# Shaping a nanobody against a Delftia DUF1799 protein

The starting design was a 123-residue nanobody, modelled against a DUF1799 domain-containing protein from Delftia with its third binding loop, CDR3, making most of the contact. All structures and binding effects described here were computed, and none was measured.

Target sequence, possibly one domain of the protein: MQRITAEDYELWPEHALAWNVYLGCGTQWVKTRGFGGPPVWEGLNYAGVEVVMRKYQVPAELESEVFAQLQVLEVETVNLLNR

Starting nanobody: QVQLQESGGGLVQAGGSLRVSCAASGRSISTYTMAWFRQAPGKEREFLAAMGPNGNIDYGDSVRGRFTISRDYAKNSVDLQLDGLRPEDTAVYYCAAGLIPGFLDEEDAYHYWGQGTQVTVSS

This is the structural model for those sequences.
């Protein structure tokens, strides 16, 4: 079995935290299913995001940065999926 | 942007096995939920298997216990081992990648798709 190096799975500390929160928010994505149309992805339910950040013990001094990183991922994902 | 290319399809007798492979280029598969779907003529696309970036795996009910998803980070590929094949498994098999780490069995959560590889199971 070929070993994957730690660098393939580990992120820098500040990026790793945001990524872990993002992974914990998988069920917090919201989409709208209109009649007859394709689904439209809306984004993350921020109330759920706040719960995940709290439960993952995101330090207070990092909350704004982690949330901003999540929103970058959110916008990119929405734009890709709704194209 | 990730680009996906499936390979390994072909003709196999019922009860046989195949391994289909999805090579990714442009970005590492470690960021994505990677999935396999299939579509037979006249049918809707069917979810087969997915593996999230955290290693969570889900299988469609029709293939659970027969198909096995795996990934090889060194080759940047995702494979689906197809065992116990039946004529009703005949389809085009598609690889997909998405950025949402949930909704594993929903095709609208995947933005990047390969061209597909044909698997034909003879009786």
């Amino acid at each position: 079995m070929q070993r994957i190096t730690a660098e393939d799975y580990e992120l820098w500390p500040e990026h790793a935290l945001a990524w872990n929160v993002y992974l914990g928010c998988g069920t917090q994505w919201v989409k709208t299913r209109g009649f007859g149309g394709p689904p439209v992805w809306e984004g993350l339910n921020y109330a759920g995001v706040e719960v995940v950040m709290r439960k993952y013990q995101v330090p207070a001094e990092l909350e704004s940065e982690v949330f901003a990183q999540l929103q970058v991922l959110e916008v990119e994902t929405v734009n890709l999926l709704n194209r | 942007q990730v680009q996906l290319q499936e390979s390994g399809g072909g003709l196999v007798q019922a009860g046989g096995s195949l391994r289909v492979s999805c090579a990714a280029s442009g970005r590492s598969i470690s960021t994505y939920t990677m999935a396999w779907f299939r579509q037979a003529p006249g049918k809707e696309r069917e979810f087969l298997a997915a593996m999230g970036p955290n290693g969570n795996i889900d299988y469609g009910d029709s293939v659970r216990g027969r198909f096995t998803i795996s990934r090889d980070y060194a080759k940047n590929s995702v494979d689906l081992q197809l065992d116990g094949l039946r004529p009703e498994d005949t389809a085009v098999y598609y690889c997909a990648a998405g950025l949402i780490p949930g909704f594993l069995d929903e095709e609208d959560a995947y933005h990047y798709w390969g061209q597909g590889t044909q698997v034909t199971v003879s009786s």

In CDR3, I100 and F103 lay against the target's strand residues W29 and W41, with A109 also touching W41. Binder P101 rested on the target's helical Y22, L23 and G26, while binder E106 and D108 formed salt bridges with target K31. From the other loops, T31 met target W19 and P53 met target L23. Each design below was made from the best one so far, called the baseline, and compared with it.

1. The swap G102D in CDR3 raised computed binding. Glycine had only grazed target G26, whereas aspartate packed against it. The added side chain may have improved the fit or steadied the loop. This design became the baseline.

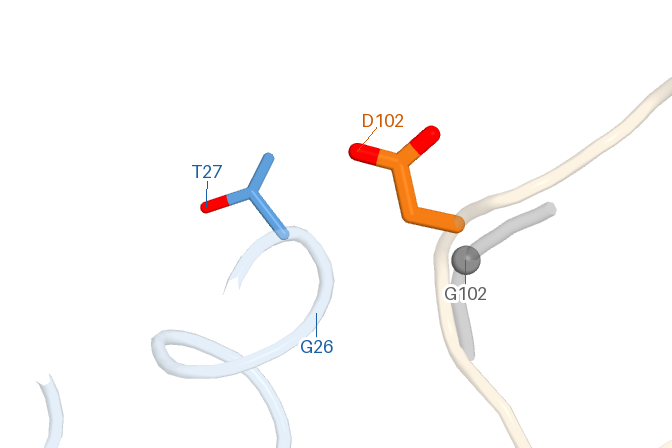
G102D beside target G26 and T27, with the old residue in gray, the new one in orange and the target's residues in blue. Throughout, dashed lines are the polar contacts of just the one model drawn; only those that persist from model to model count as bonds in the text.

2. Together, T31G, I100S and D102L sent computed binding sharply down. Binder T31 had contacted target E10 and W19, I100 had nestled among target W29, W41, T77 and L81, and D102 had touched target G26. The variant could not be placed reliably. Lost hydrophobic packing was a plausible cause, but no single swap could be blamed.

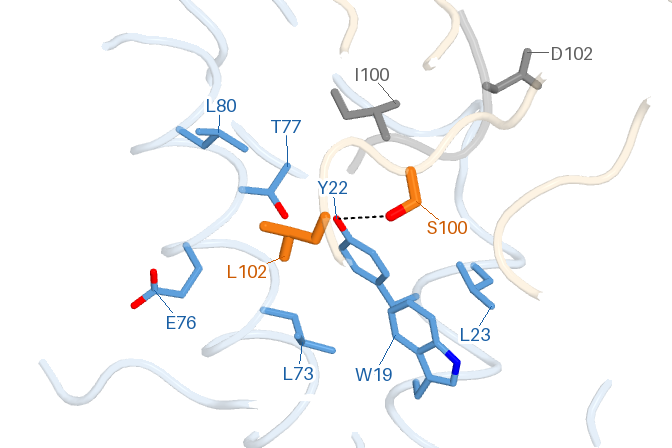
I100S and D102L, with target residues including W19, Y22, L23 and T77.

3. E106D, in CDR3, was expected to help. Both glutamate and aspartate formed a salt bridge with target K31, so the contacts alone did not explain the gain. The shorter acid may have given up less freedom on pairing with the lysine. D106 joined D102 in the baseline.

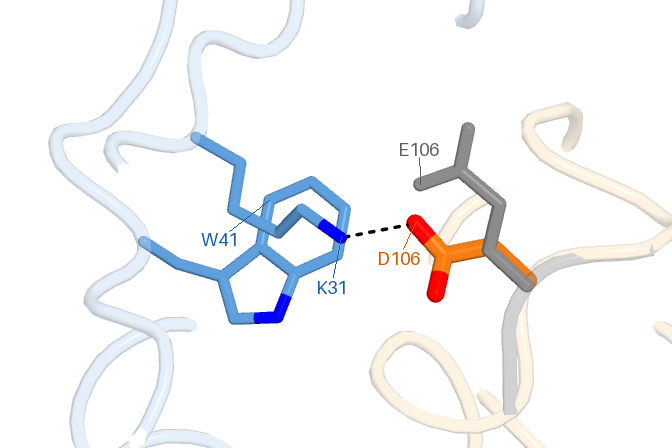
E106D with target K31 and W41.

4. With A109G in CDR3, computed binding went down. The alanine methyl group had rested on target W41, but glycine only brushed target W41 and L81, and binder F103 lost its own contact with W41. Even this small side chain seemed to support the packing around the tryptophan.

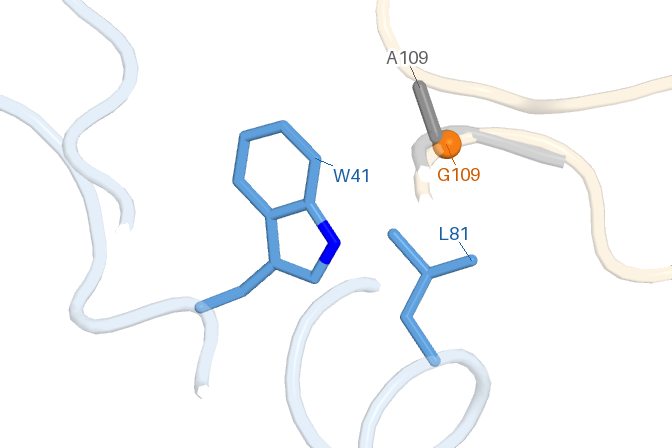
A109G with target W41 and L81.

5. The CDR3 swap I100V was expected to hurt. In the baseline, isoleucine reached target W29, W41 and L81, while valine kept only W29. Valine is also branched and nonpolar but has one carbon fewer, which suggested that this hydrophobic patch needed the extra reach.

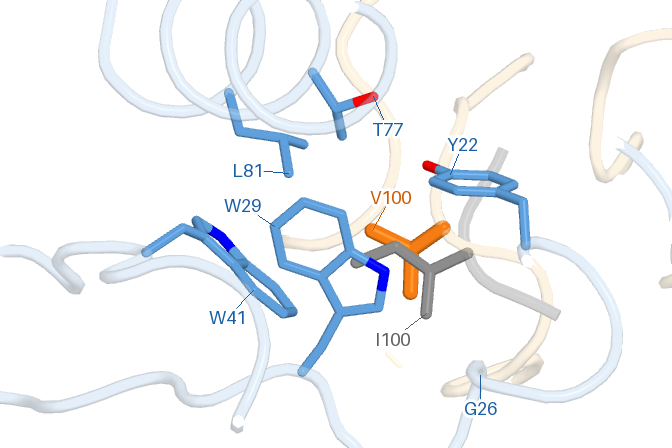
I100V with target residues including W29, W41, T77 and L81.

6. Combining P53V in CDR2 with L99I and D108Q in CDR3 lowered computed binding greatly. Binder P53 had lain on target L23, and L99 had touched target E7 and made a backbone hydrogen bond to target Y22. Binder D108 had engaged target K31, P39 and W41. No dependable pose emerged, so the effects of altered shape and lost charge could not be separated.

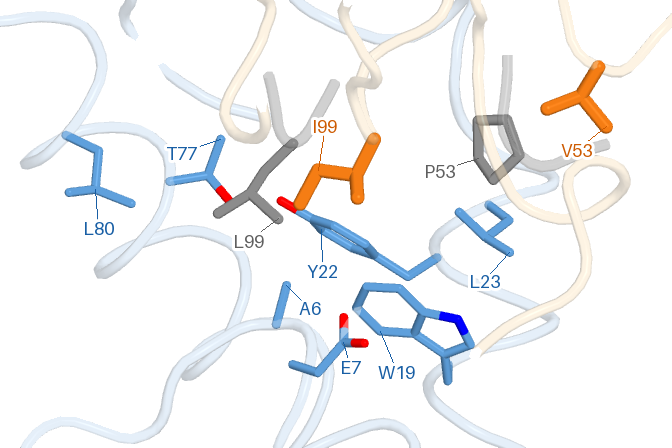
L99I and P53V, with target residues including E7, W19, Y22 and L23.

7. R27D and T31F in CDR1, made with Y112D in CDR3, moved computed binding up. Binder position 27 gave up a salt bridge with target D8 and kept no lasting contact. F31 exchanged threonine's hydrogen bond to target E10 for packing on target A6, while staying against target W19. D112 replaced a hydrogen bond to target E7 with a salt bridge to target R83. Elsewhere, binder Q1 gained contact with target L80, and binder P53 with target W19. The new charge pair and nonpolar packing may both have contributed, though no swap was tested alone. All three entered the baseline.

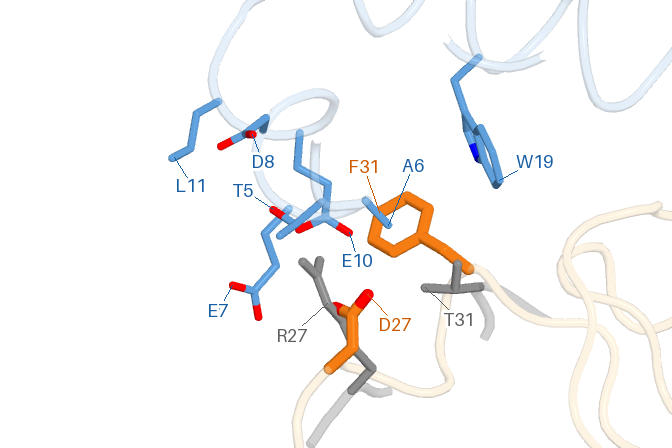
T31F and R27D, with target residues including A6, D8, E10 and W19.

8. I100D was expected to hurt badly. Isoleucine had filled the space among target W29, W41, T77 and L81, and with aspartate the nanobody found no trustworthy placement. Burying a charge among mostly nonpolar groups costs it its surrounding water, which probably explained why this swap fared worse than valine had.

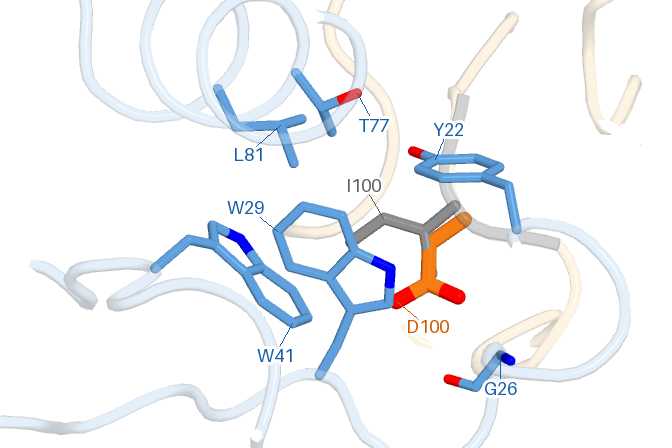
I100D laid onto the earlier design's pose, with target residues including W29, W41, T77 and L81.

9. D108S left computed binding about level. Serine lost the salt bridges to target K31 and R33 but kept the packing on target P39 and the backbone hydrogen bond to target W41. It also made a new hydrogen bond to W41, which may have offset the loss. The baseline retained aspartate.

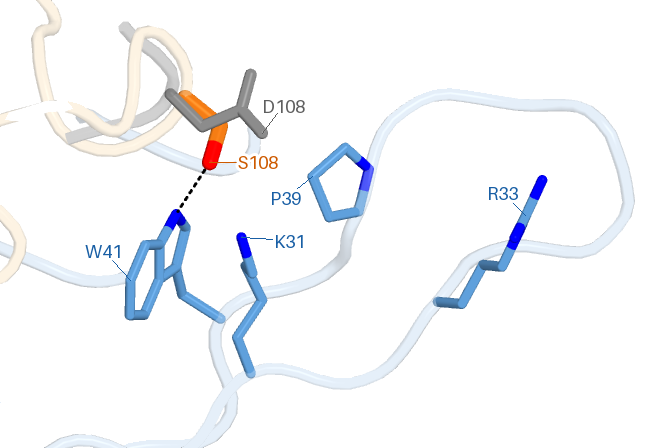
D108S with target K31, R33, P39 and W41.

10. After A109L, computed binding went far down. Leucine still touched target W41, but other contacts shifted: binder F103 left target W29 and picked up target T27, binder P101 lost target Y22, and binder Q1 lost target L80. The larger side chain apparently pushed the loop out of position. Taken with the glycine result, this suggested a space about the size of a methyl group.

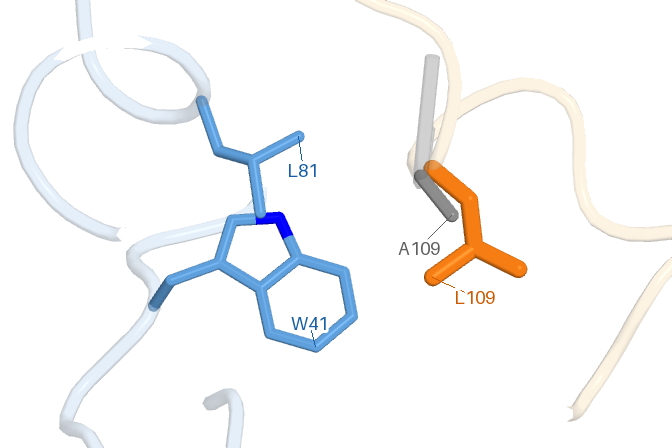
A109L with target W41 and L81.

11. F103S, in CDR3, was expected to hurt. The phenyl ring had lain against target W29 and W41, whereas serine held no persistent contact, and binder I100 also lost target T77. A small polar group seemed a poor substitute for an aromatic ring beside these tryptophans.

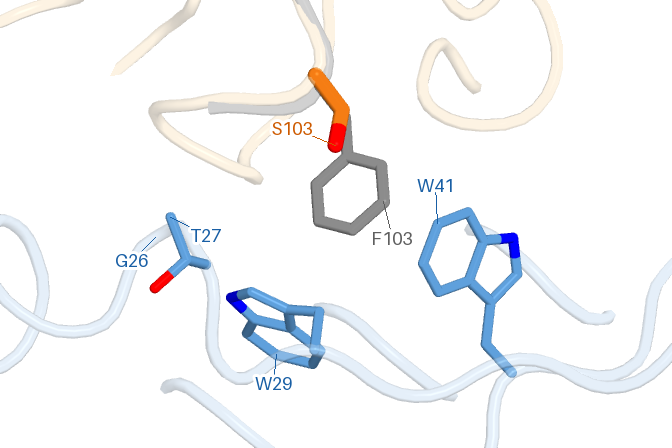
F103S with target G26, T27, W29 and W41.

12. The CDR1 swap F31R made little difference to computed binding. Arginine lost target A6 but still lay against target W19, as its long chain and flat charged tip can do on an aromatic ring. The position evidently did not require phenylalanine, although F31 stayed in the baseline.

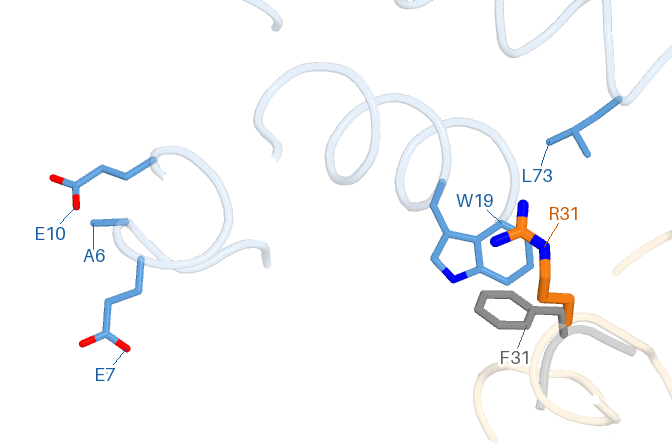
F31R with target residues including A6, E10 and W19.

13. A design carrying F31W, F103V and A109P showed a steep fall in computed binding. W31 reached target R3, I4 and W19, P109 stayed on target W41, and binder L99 gained target L80. However, V103 made no stable contact, binder I100 lost target T77, and binder D108 lost its backbone hydrogen bond to target W41. Removing the ring and constraining the backbone with proline may have disturbed CDR3, but the individual effects remained unknown.

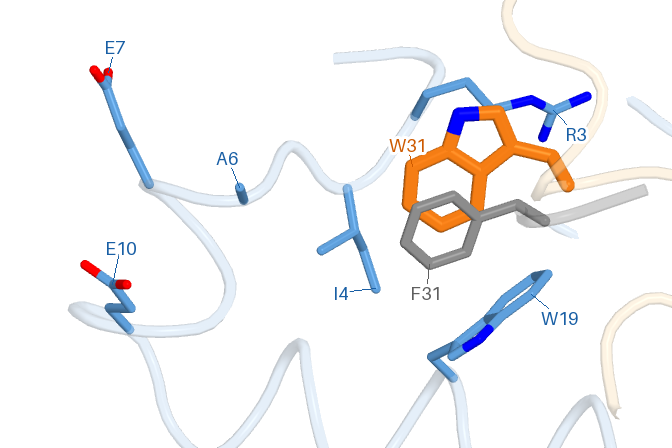
F31W with target residues including R3, I4, A6 and W19.

14. The CDR3 swaps F103W, Y110I and H111D were together expected to hurt severely. Binder F103 had packed against target W29 and W41, and Y110 had skimmed target L81. Binder H111 had rested on target L80 and L81, with a backbone hydrogen bond to target R83. The new pose was too uncertain to read. Crowding at 103 and a charge beside the leucines were both possible causes.

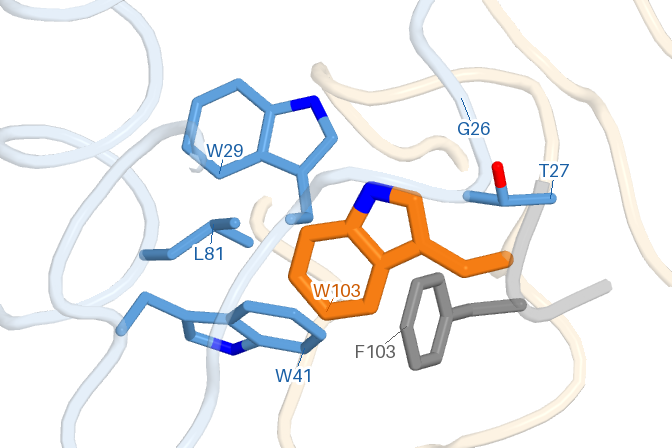
F103W laid onto the earlier design's pose, with target residues including T27, W29 and W41.

15. D108L took computed binding down. Like serine, leucine kept the packing on target P39 and the backbone hydrogen bond to target W41 while losing the salt bridges. Unlike serine, it offered no polar contact in return, and binder A109 lost touch with W41. The comparison suggested that a compact polar group mattered more here than charge itself.

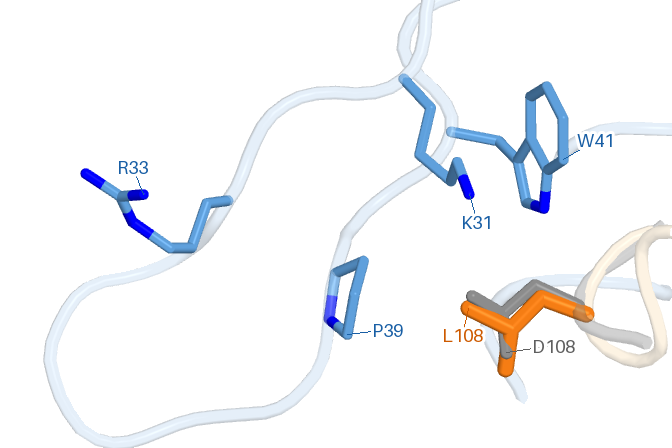
D108L with target K31, R33, P39 and W41.

16. With S28R in CDR1 and A109R and Y110R in CDR3, computed binding dropped a long way. Binder S28 had made no consistent contact and Y110 only a glancing one with target L81, while A109 had sat on target W41. The variant had no reliable pose. Crowding at 109 would fit the leucine result, though the other arginines could also have contributed.

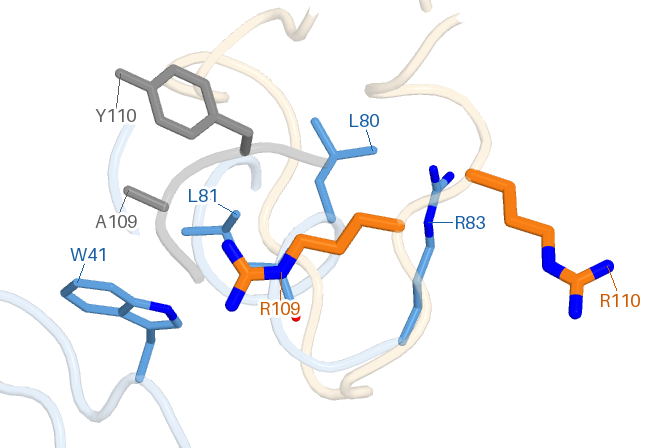
A109R and Y110R laid onto the earlier design's pose, with target W41, L80, L81 and R83.

17. L99Y, in CDR3, was expected to hurt. Leucine had touched target T77 and made a backbone hydrogen bond to target Y22. Tyrosine spread over target E76, T77 and L80, but the hydrogen bond disappeared. Accommodating the ring may have displaced the backbone, at a cost that wider packing did not repay.

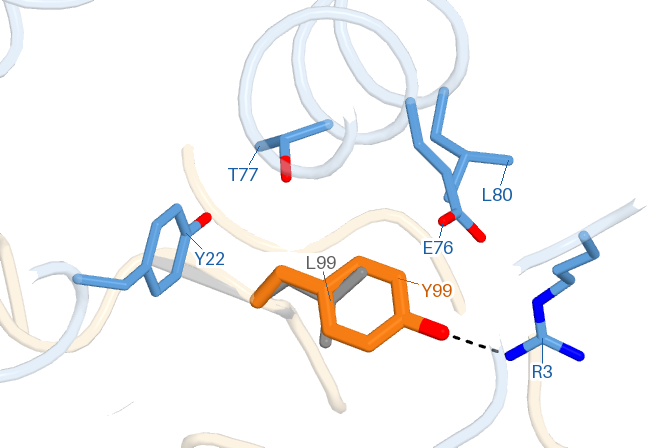
L99Y with target residues including Y22, E76, T77 and L80.

The best design overall was design 7, carrying R27D, T31F, G102D, E106D and Y112D. Its computed binding was far above that of the starting nanobody, and its interface was predicted with moderate confidence.

Final nanobody: QVQLQESGGGLVQAGGSLRVSCAASGDSISFYTMAWFRQAPGKEREFLAAMGPNGNIDYGDSVRGRFTISRDYAKNSVDLQLDGLRPEDTAVYYCAAGLIPDFLDDEDAYHDWGQGTQVTVSS

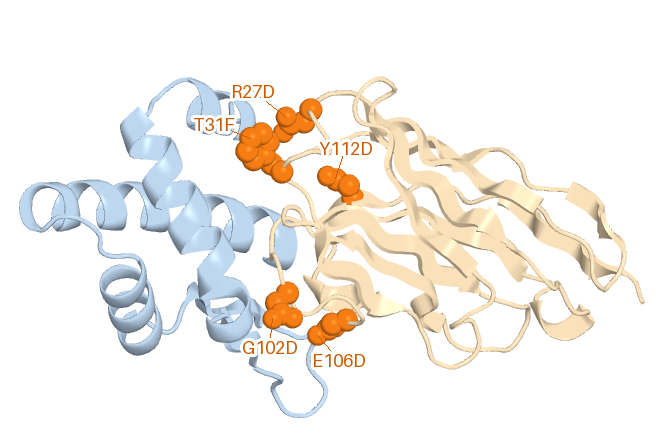
The whole final complex, with the target in pale blue, the binder in pale orange and the side chains that differ from the start as orange spheres.

The predictions favored a binder whose CDR3 fitted closely around target W29 and W41, with isoleucine at 100, phenylalanine at 103 and alanine at 109. Shrinking any of these was expected to hurt, and an acid at 100 or added bulk at 109 was especially costly. Leucine was preferred to tyrosine at binder position 99, where it preserved the backbone hydrogen bond to target Y22. Binder P101 and H111 packed against the target's helices, although neither was swapped alone.

Around that core, the predictions favored short polar side chains: aspartate at 102 against target G26, aspartate at 106 facing target K31, and aspartate or serine at 108. Binder D112 paired with target R83 but was supported only as part of a group, and position 31 accepted phenylalanine or arginine against target W19. The swaps to avoid were those that thinned or crowded the hydrophobic core, or that traded polar contacts for bulk.